The target was a protein from flax (Linum) containing a Bet v I/major latex protein domain. Its binding site ran along the N-terminal tail and first strand, and extended onto a loop and helix near the C-terminus.

Target sequence: MAQLQKLETKAPMKSPEKIAAFFRDSFTTLPRLLPDIFKTAEIVGGGHKAGPGSVMLFQYSLPGSPLMSMKVKWEEEAMDTEEEEEEEGKKSFTLTAIEGEVLEMYKGYSLKIEMDSNAGQSLWIIQYELANPNAPPLHAYIQVCNQLAKAFDKYC

Starting minibinder, 65 residues: MIRVRFQLPDGRWVEFEVPGPESDERLEEVMRRAREILGDEAPNGNFTVTFEPDGSITIRFEPAQ

This is the structural model for those sequences.
């Protein structure tokens, strides 16, 4: 049986380096930017800024699916990340699902976003492990990633 | 038709196409075709599926460490 544990989408962008800043400063505006998908978006504990260690909660609707919610944690950088510098012009961060209907289908679910300024693109990486062998593929979440990337490129 | 480039565990690349609109059913067909190409192999590693900007799909093999 094929061991598919990553789905990725490449999104060409004018300013991929600004994606992290958007999540940091503007996450709560997602319902205005993509109202057909995001119904609410908030930072647990309040406020309007996120960052490593933040927990973010959103309600969303994938096409043909009921309203769902997900709580994600913006992963903190490892204290020993000096082992290897990222390639020049490349930065990344990871949002890990800690609660939500998505975790009923998958044992682990995280989104890593690589911002590659030199290539003029971002790479959106979904990592997961099936919890239910009948769980459908994550194509709808890839579509959300593509729409987010397009929206960010328009506003950045 | 969606072009798929599939890297086998031995490093060779195979190309194939799948019909249809974007959907979870399309990804399921891509994965079905990939499993047919693998046959009875039980590879030591993981596959990564990448949706490319031109609409094509790349499946890359990452060996286990």

All structures were predicted, and every outcome came from comparing computed interfaces rather than from measurement.

The starting binder, which served as the first lead, laid its third strand alongside the target's strand. The first design made the replacement A64L in a terminal loop, where Ala64 had no lasting contact with the target. The modelled interaction was essentially unchanged. Leu64 found no partner either, probably being too far away, and was not kept.

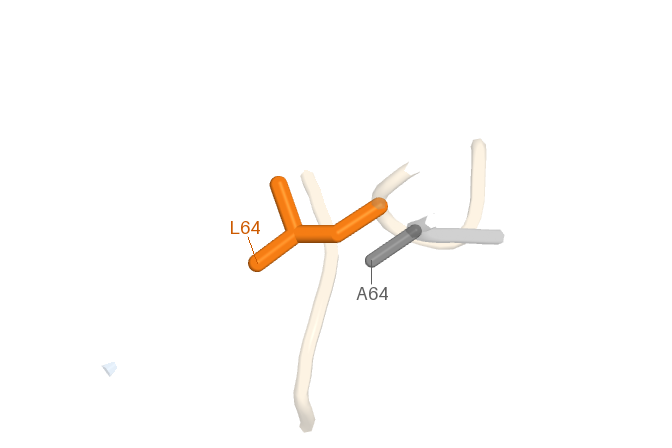
A64L is shown with the old side chain gray and the new one orange; target residues, blue in close-ups, are too distant to appear here. Only one of the repeated predictions is pictured each time, with dashes for its possible hydrogen bonds; some don't hold up in repeat predictions, and the text doesn't count them.

Next, T48D, V49W and F51N altered the third strand. Thr48 had rested against the target's Lys6 and Glu8, Val49 against Leu4 and Leu7, and Phe51 against Thr9, His139 and Ile142. Val49 and Phe51 also supplied backbone hydrogen bonds between the strands. The modelled interaction became far weaker, and the binder could not be placed reliably. Lost aromatic packing, crowding by tryptophan or repulsion between aspartate and target Glu8 could each have contributed.

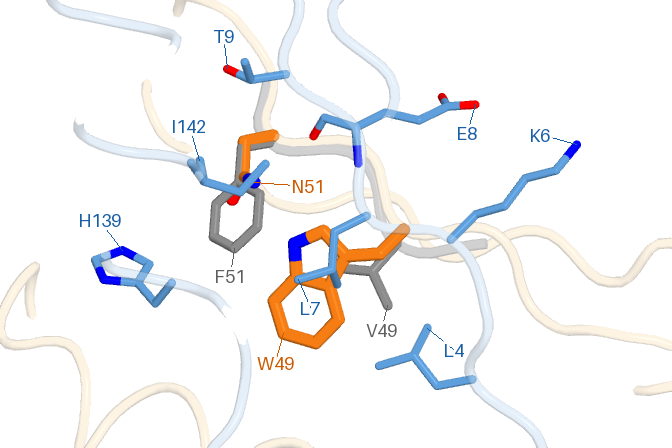
F51N and V49W are overlaid on the earlier pose, near target Leu4, Leu7, Thr9, His139 and Ile142.

Another design combined R35L, E52A and P53D. Arg35, in the first helix, had no stable target contact, while Glu52 formed a salt bridge with the target's Lys10 and the loop residue Pro53 lay against Lys10 and Pro12. The result was a much weaker modelled interaction with no dependable pose. Removing a charge pair and a rigid proline together may have loosened this end of the strand.

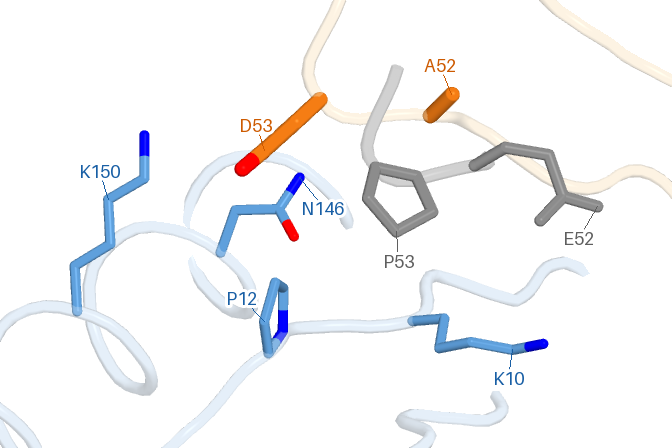
P53D and E52A appear with target Lys10, Pro12, Asn146 and Lys150.

D24P, E28S and F51G changed both helix and strand. Asp24 had hydrogen-bonded to the backbone of target His139, Glu28 grazed Pro136 and Pro137, and Phe51 spanned the target's strand and helix. The modelled interaction weakened sharply, leaving the binder's position uncertain. Glycine offers no side chain for packing and proline cannot reproduce aspartate's hydrogen bond, so either might have been costly.

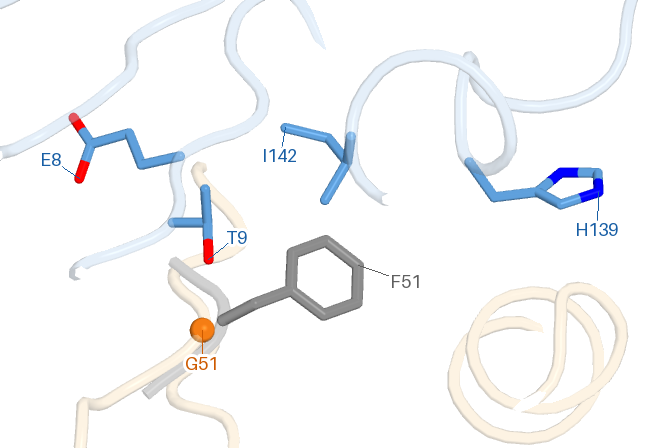
F51G is shown beside target Glu8, Thr9, His139 and Ile142.

The single replacement E28D shortened the helix residue that brushed the target's Pro136 and Pro137. The modelled interaction held steady. Asp28 just reached Pro137, suggesting that side-chain length mattered little at this fringe, and the starting binder remained the current lead.

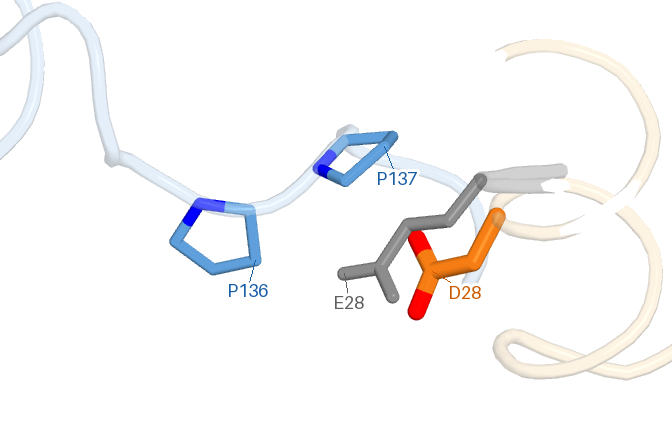
E28D is shown near target Pro136 and Pro137.

E22Y, F51Y and P53D came next. The loop residue Glu22 had hydrogen-bonded to target Gln143, Phe51 sat against Thr9, His139 and Ile142, and Pro53 met Lys10 and Pro12. Together the replacements made the modelled interaction far weaker, and no trustworthy pose emerged. A hydroxyl may have been hard to accommodate at position 51, although P53D had also appeared in an earlier weakened design.

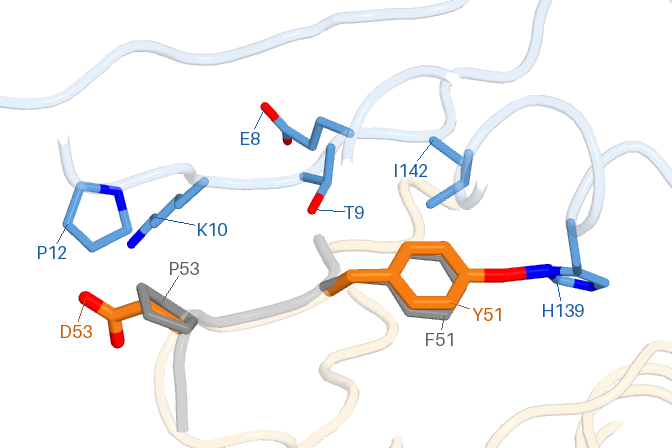
F51Y and P53D appear with target Thr9, Lys10, Pro12, His139 and Ile142.

F47H put a smaller, more polar ring early in the third strand, where Phe47 lightly touched the target from Gln3 to Lys6. The modelled interaction got weaker. His47 only skimmed Gln5 and Lys6, and the binder shifted, losing Asp24's hydrogen bond to target His139 and Leu27's packing against Leu7 and Pro137. A larger, more hydrophobic ring may have helped hold the binder in position.

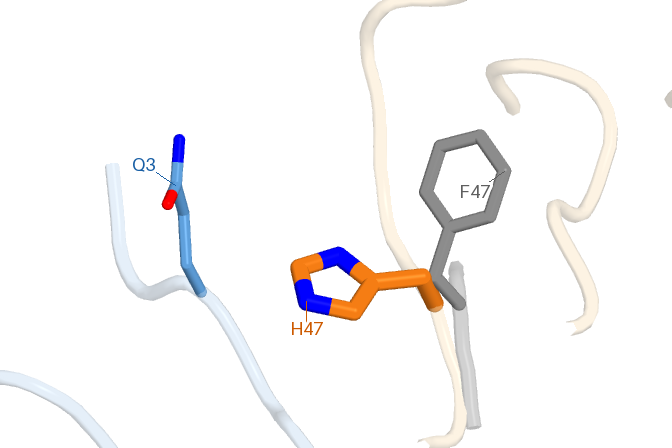
F47H is shown next to target Gln3.

The following design carried R26V, N46S and F47Y. Arg26 in the helix had no persistent target contact, Asn46 in the strand leaned on target Gln5, and Phe47 made only glancing contacts nearby. The modelled interaction got stronger, and this became the current lead, with all three replacements carried forward.

Val26 stayed out of the interface and Ser46 still met target Gln5. Tyr47 packed against Ala2 and Leu4 and formed backbone hydrogen bonds with Gln3, Gln5 and Lys6. The binder's Asn44, Gly45 and Phe61 also engaged the target's Met1, Gln3 and Ala2, respectively, while Glu62 lost its salt bridge to Lys6. Longer strand pairing plausibly explained the gain, but no single replacement could be credited.

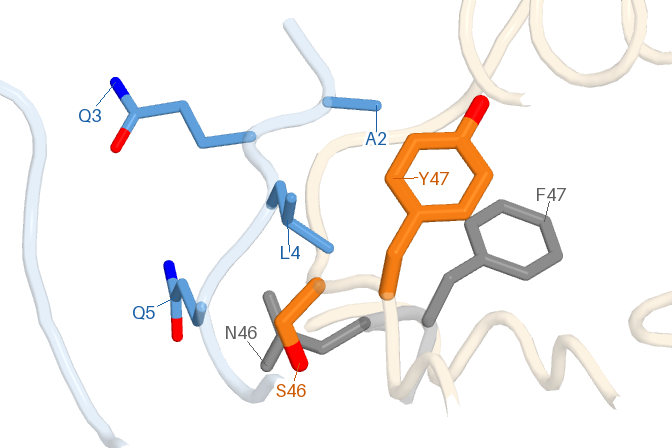
F47Y and N46S are shown along target Ala2, Gln3, Leu4 and Gln5.

On this lead, S46T, V49Q and E52Y replaced the strand residues touching the target's Gln5, its Leu4 and Leu7, and its Lys10, respectively. A far weaker modelled interaction followed, without a reliable pose. Likely causes included placing a polar amide against two leucines and giving up the salt bridge to Lys10.

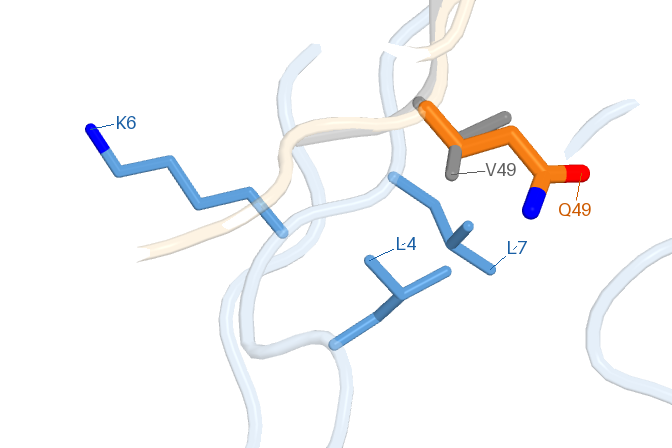
V49Q is shown with target Leu4, Lys6 and Leu7.

D24P was then tried alone, at the helix residue that lay against target His139 and hydrogen-bonded to its backbone. The modelled interaction weakened. Pro24 scarcely reached His139, Glu28 came away from target Pro137, and the bonds from Asn44 and Gly45 to the target's tail disappeared. Position 24 seemed to benefit from a side chain able to form hydrogen bonds.

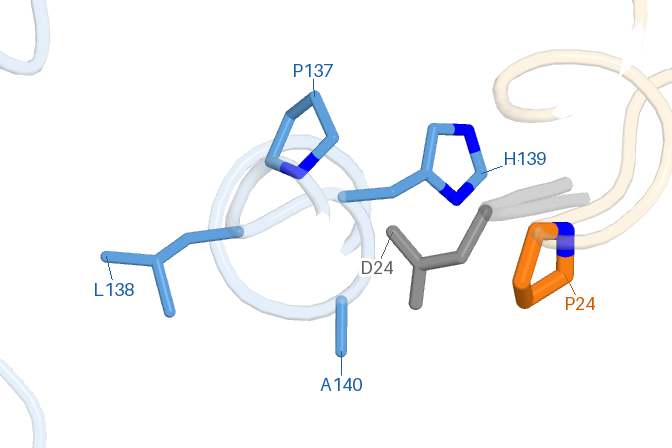
D24P appears beside target Pro137, Leu138, His139 and Ala140.

F51W enlarged the ring lying against the target's Thr9, His139 and Ile142. This made the modelled interaction much weaker. Trp51 kept the same packing partners and backbone bonds, so its own contacts did not explain the drop. Elsewhere, Glu22 lost a hydrogen bond to target His139, and Asn44 and Gly45 lost theirs to the tail. The bulkier ring may have strained the overall fit.

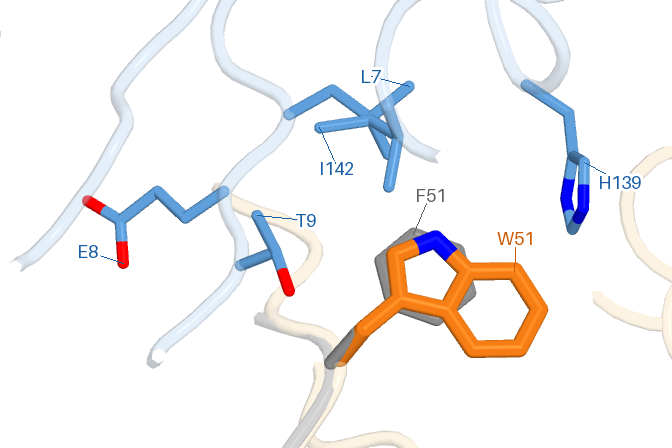
F51W is shown among target Leu7, Glu8, Thr9, His139 and Ile142.

V49P placed proline mid-strand, where valine touched the target's Leu4 and Leu7 and made backbone bonds with Lys6 and Glu8. The modelled interaction stayed about the same, and the current lead was retained. Pro49 kept the Leu7 contact and Glu8 bond but lost Leu4 and the Lys6 bond, consistent with proline's missing backbone NH. Contacts from binder residues 44 to 46 to the tail also vanished. The contacts did not explain this tolerance, which cautioned against treating the tail bonds as essential.

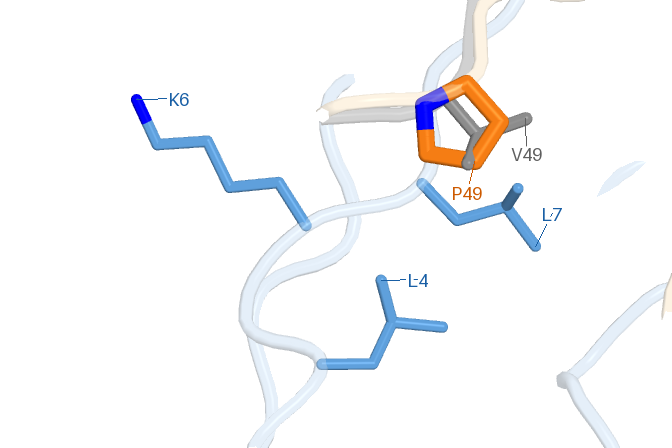
V49P is shown facing target Leu4, Lys6 and Leu7.

D24Q exchanged the aspartate bonded to target His139 for a longer, neutral amide. The modelled interaction grew stronger, and the design became the current lead. Gln24 hydrogen-bonded to the backbones of both Pro137 and His139 and packed against Leu138 and His139. The binder's Leu27 also reached His139, while Glu28 moved from Pro137 to Pro136. Glutamine's reach and its ability to both donate and accept hydrogen bonds probably suited this exposed backbone.

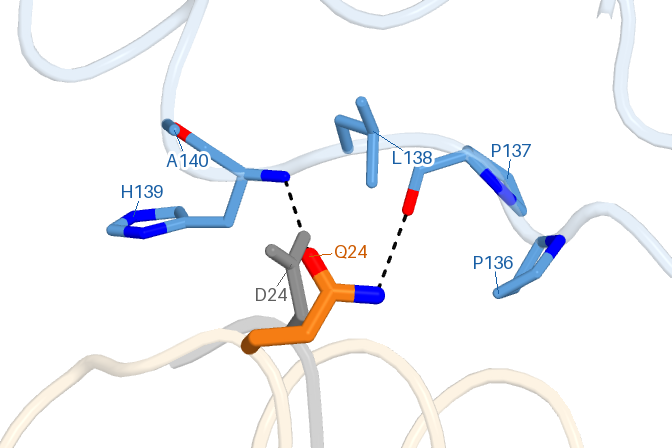
D24Q appears with the target segment from Pro136 to Ala140.

Y47F removed the hydroxyl from a residue that now packed against target Leu4 and paired with the backbone of Gln5 and Lys6. Little changed in the strength of the modelled interaction, so Tyr47 stayed. Phe47 made backbone bonds with Gln3 and Gln5, while the binder's Met31 gained contact with Pro137 and Arg60 formed a salt bridge with Glu8. The hydroxyl appeared dispensable in this setting.

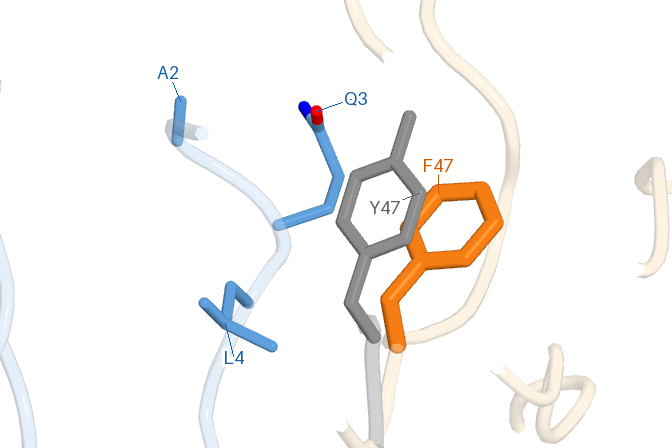
Y47F is shown near target Ala2, Gln3 and Leu4.

A64L was then made on the current lead, where Ala64 still lay outside the interface. The modelled interaction was comparable, and the replacement was dropped. Leu64 again made no lasting contact, and the loss of packing between Glu28 and target Pro136, and between Phe51 and target Leu7, had little apparent cost.

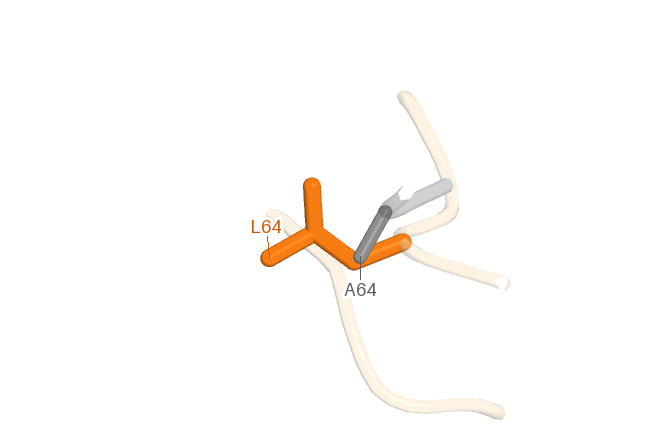
A64L is shown with no target residue near enough to draw.

E22M, Q24D and S46N were applied together. Glu22 had hydrogen-bonded to target His139, Gln24 to Pro137 and His139, and Ser46 had rested on Gln5. The modelled interaction came out weaker. Met22 touched His139 without a hydrogen bond, Asp24 kept the His139 bond but lacked the one to Pro137, and Asn46 only brushed Gln3. Phe51 gained a backbone hydrogen bond to target Thr9, but Tyr47 lost its bond to Lys6. Reduced hydrogen bonding was a plausible cause, though the three effects could not be separated.

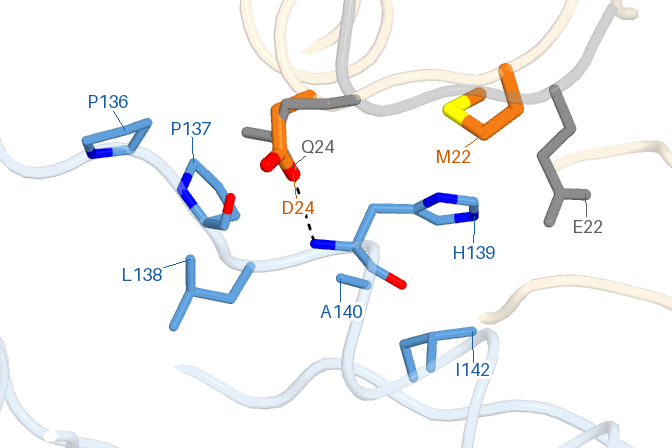
Q24D and E22M appear with target Pro137, Leu138, His139 and Ile142.

The best design overall carried D24Q, R26V, N46S and F47Y. Its interface was confidently predicted, and its modelled interaction was far stronger than that of the starting binder.

Final sequence: MIRVRFQLPDGRWVEFEVPGPESQEVLEEVMRRAREILGDEAPNGSYTVTFEPDGSITIRFEPAQ

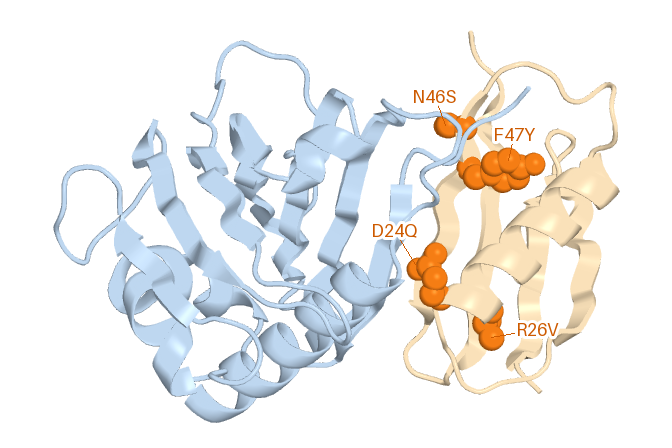
The final complex is shown with the target pale blue, the binder pale orange and the side chains that differ from the start as orange spheres.

The predictions favored a binder whose strand, at positions 46 to 52, ran along the target from Gln5 to Lys10, with a helix covering Pro136 to His139. On the strand, they favored phenylalanine at 51 and tyrosine or phenylalanine at 47, and accepted compact, nonpolar valine or proline at 49. Every lead kept Thr48 and Thr50 beside target Glu8, and Glu52 and Pro53 beside target Lys10, though none of these was tested alone. On the helix, glutamine was preferred at 24 for reaching the target's backbone, with Leu27 packing nearby. The predictions argued against tryptophan at 51, histidine at 47 and proline at 24, and against combinations that replaced Phe51 or removed the salt bridge to target Lys10.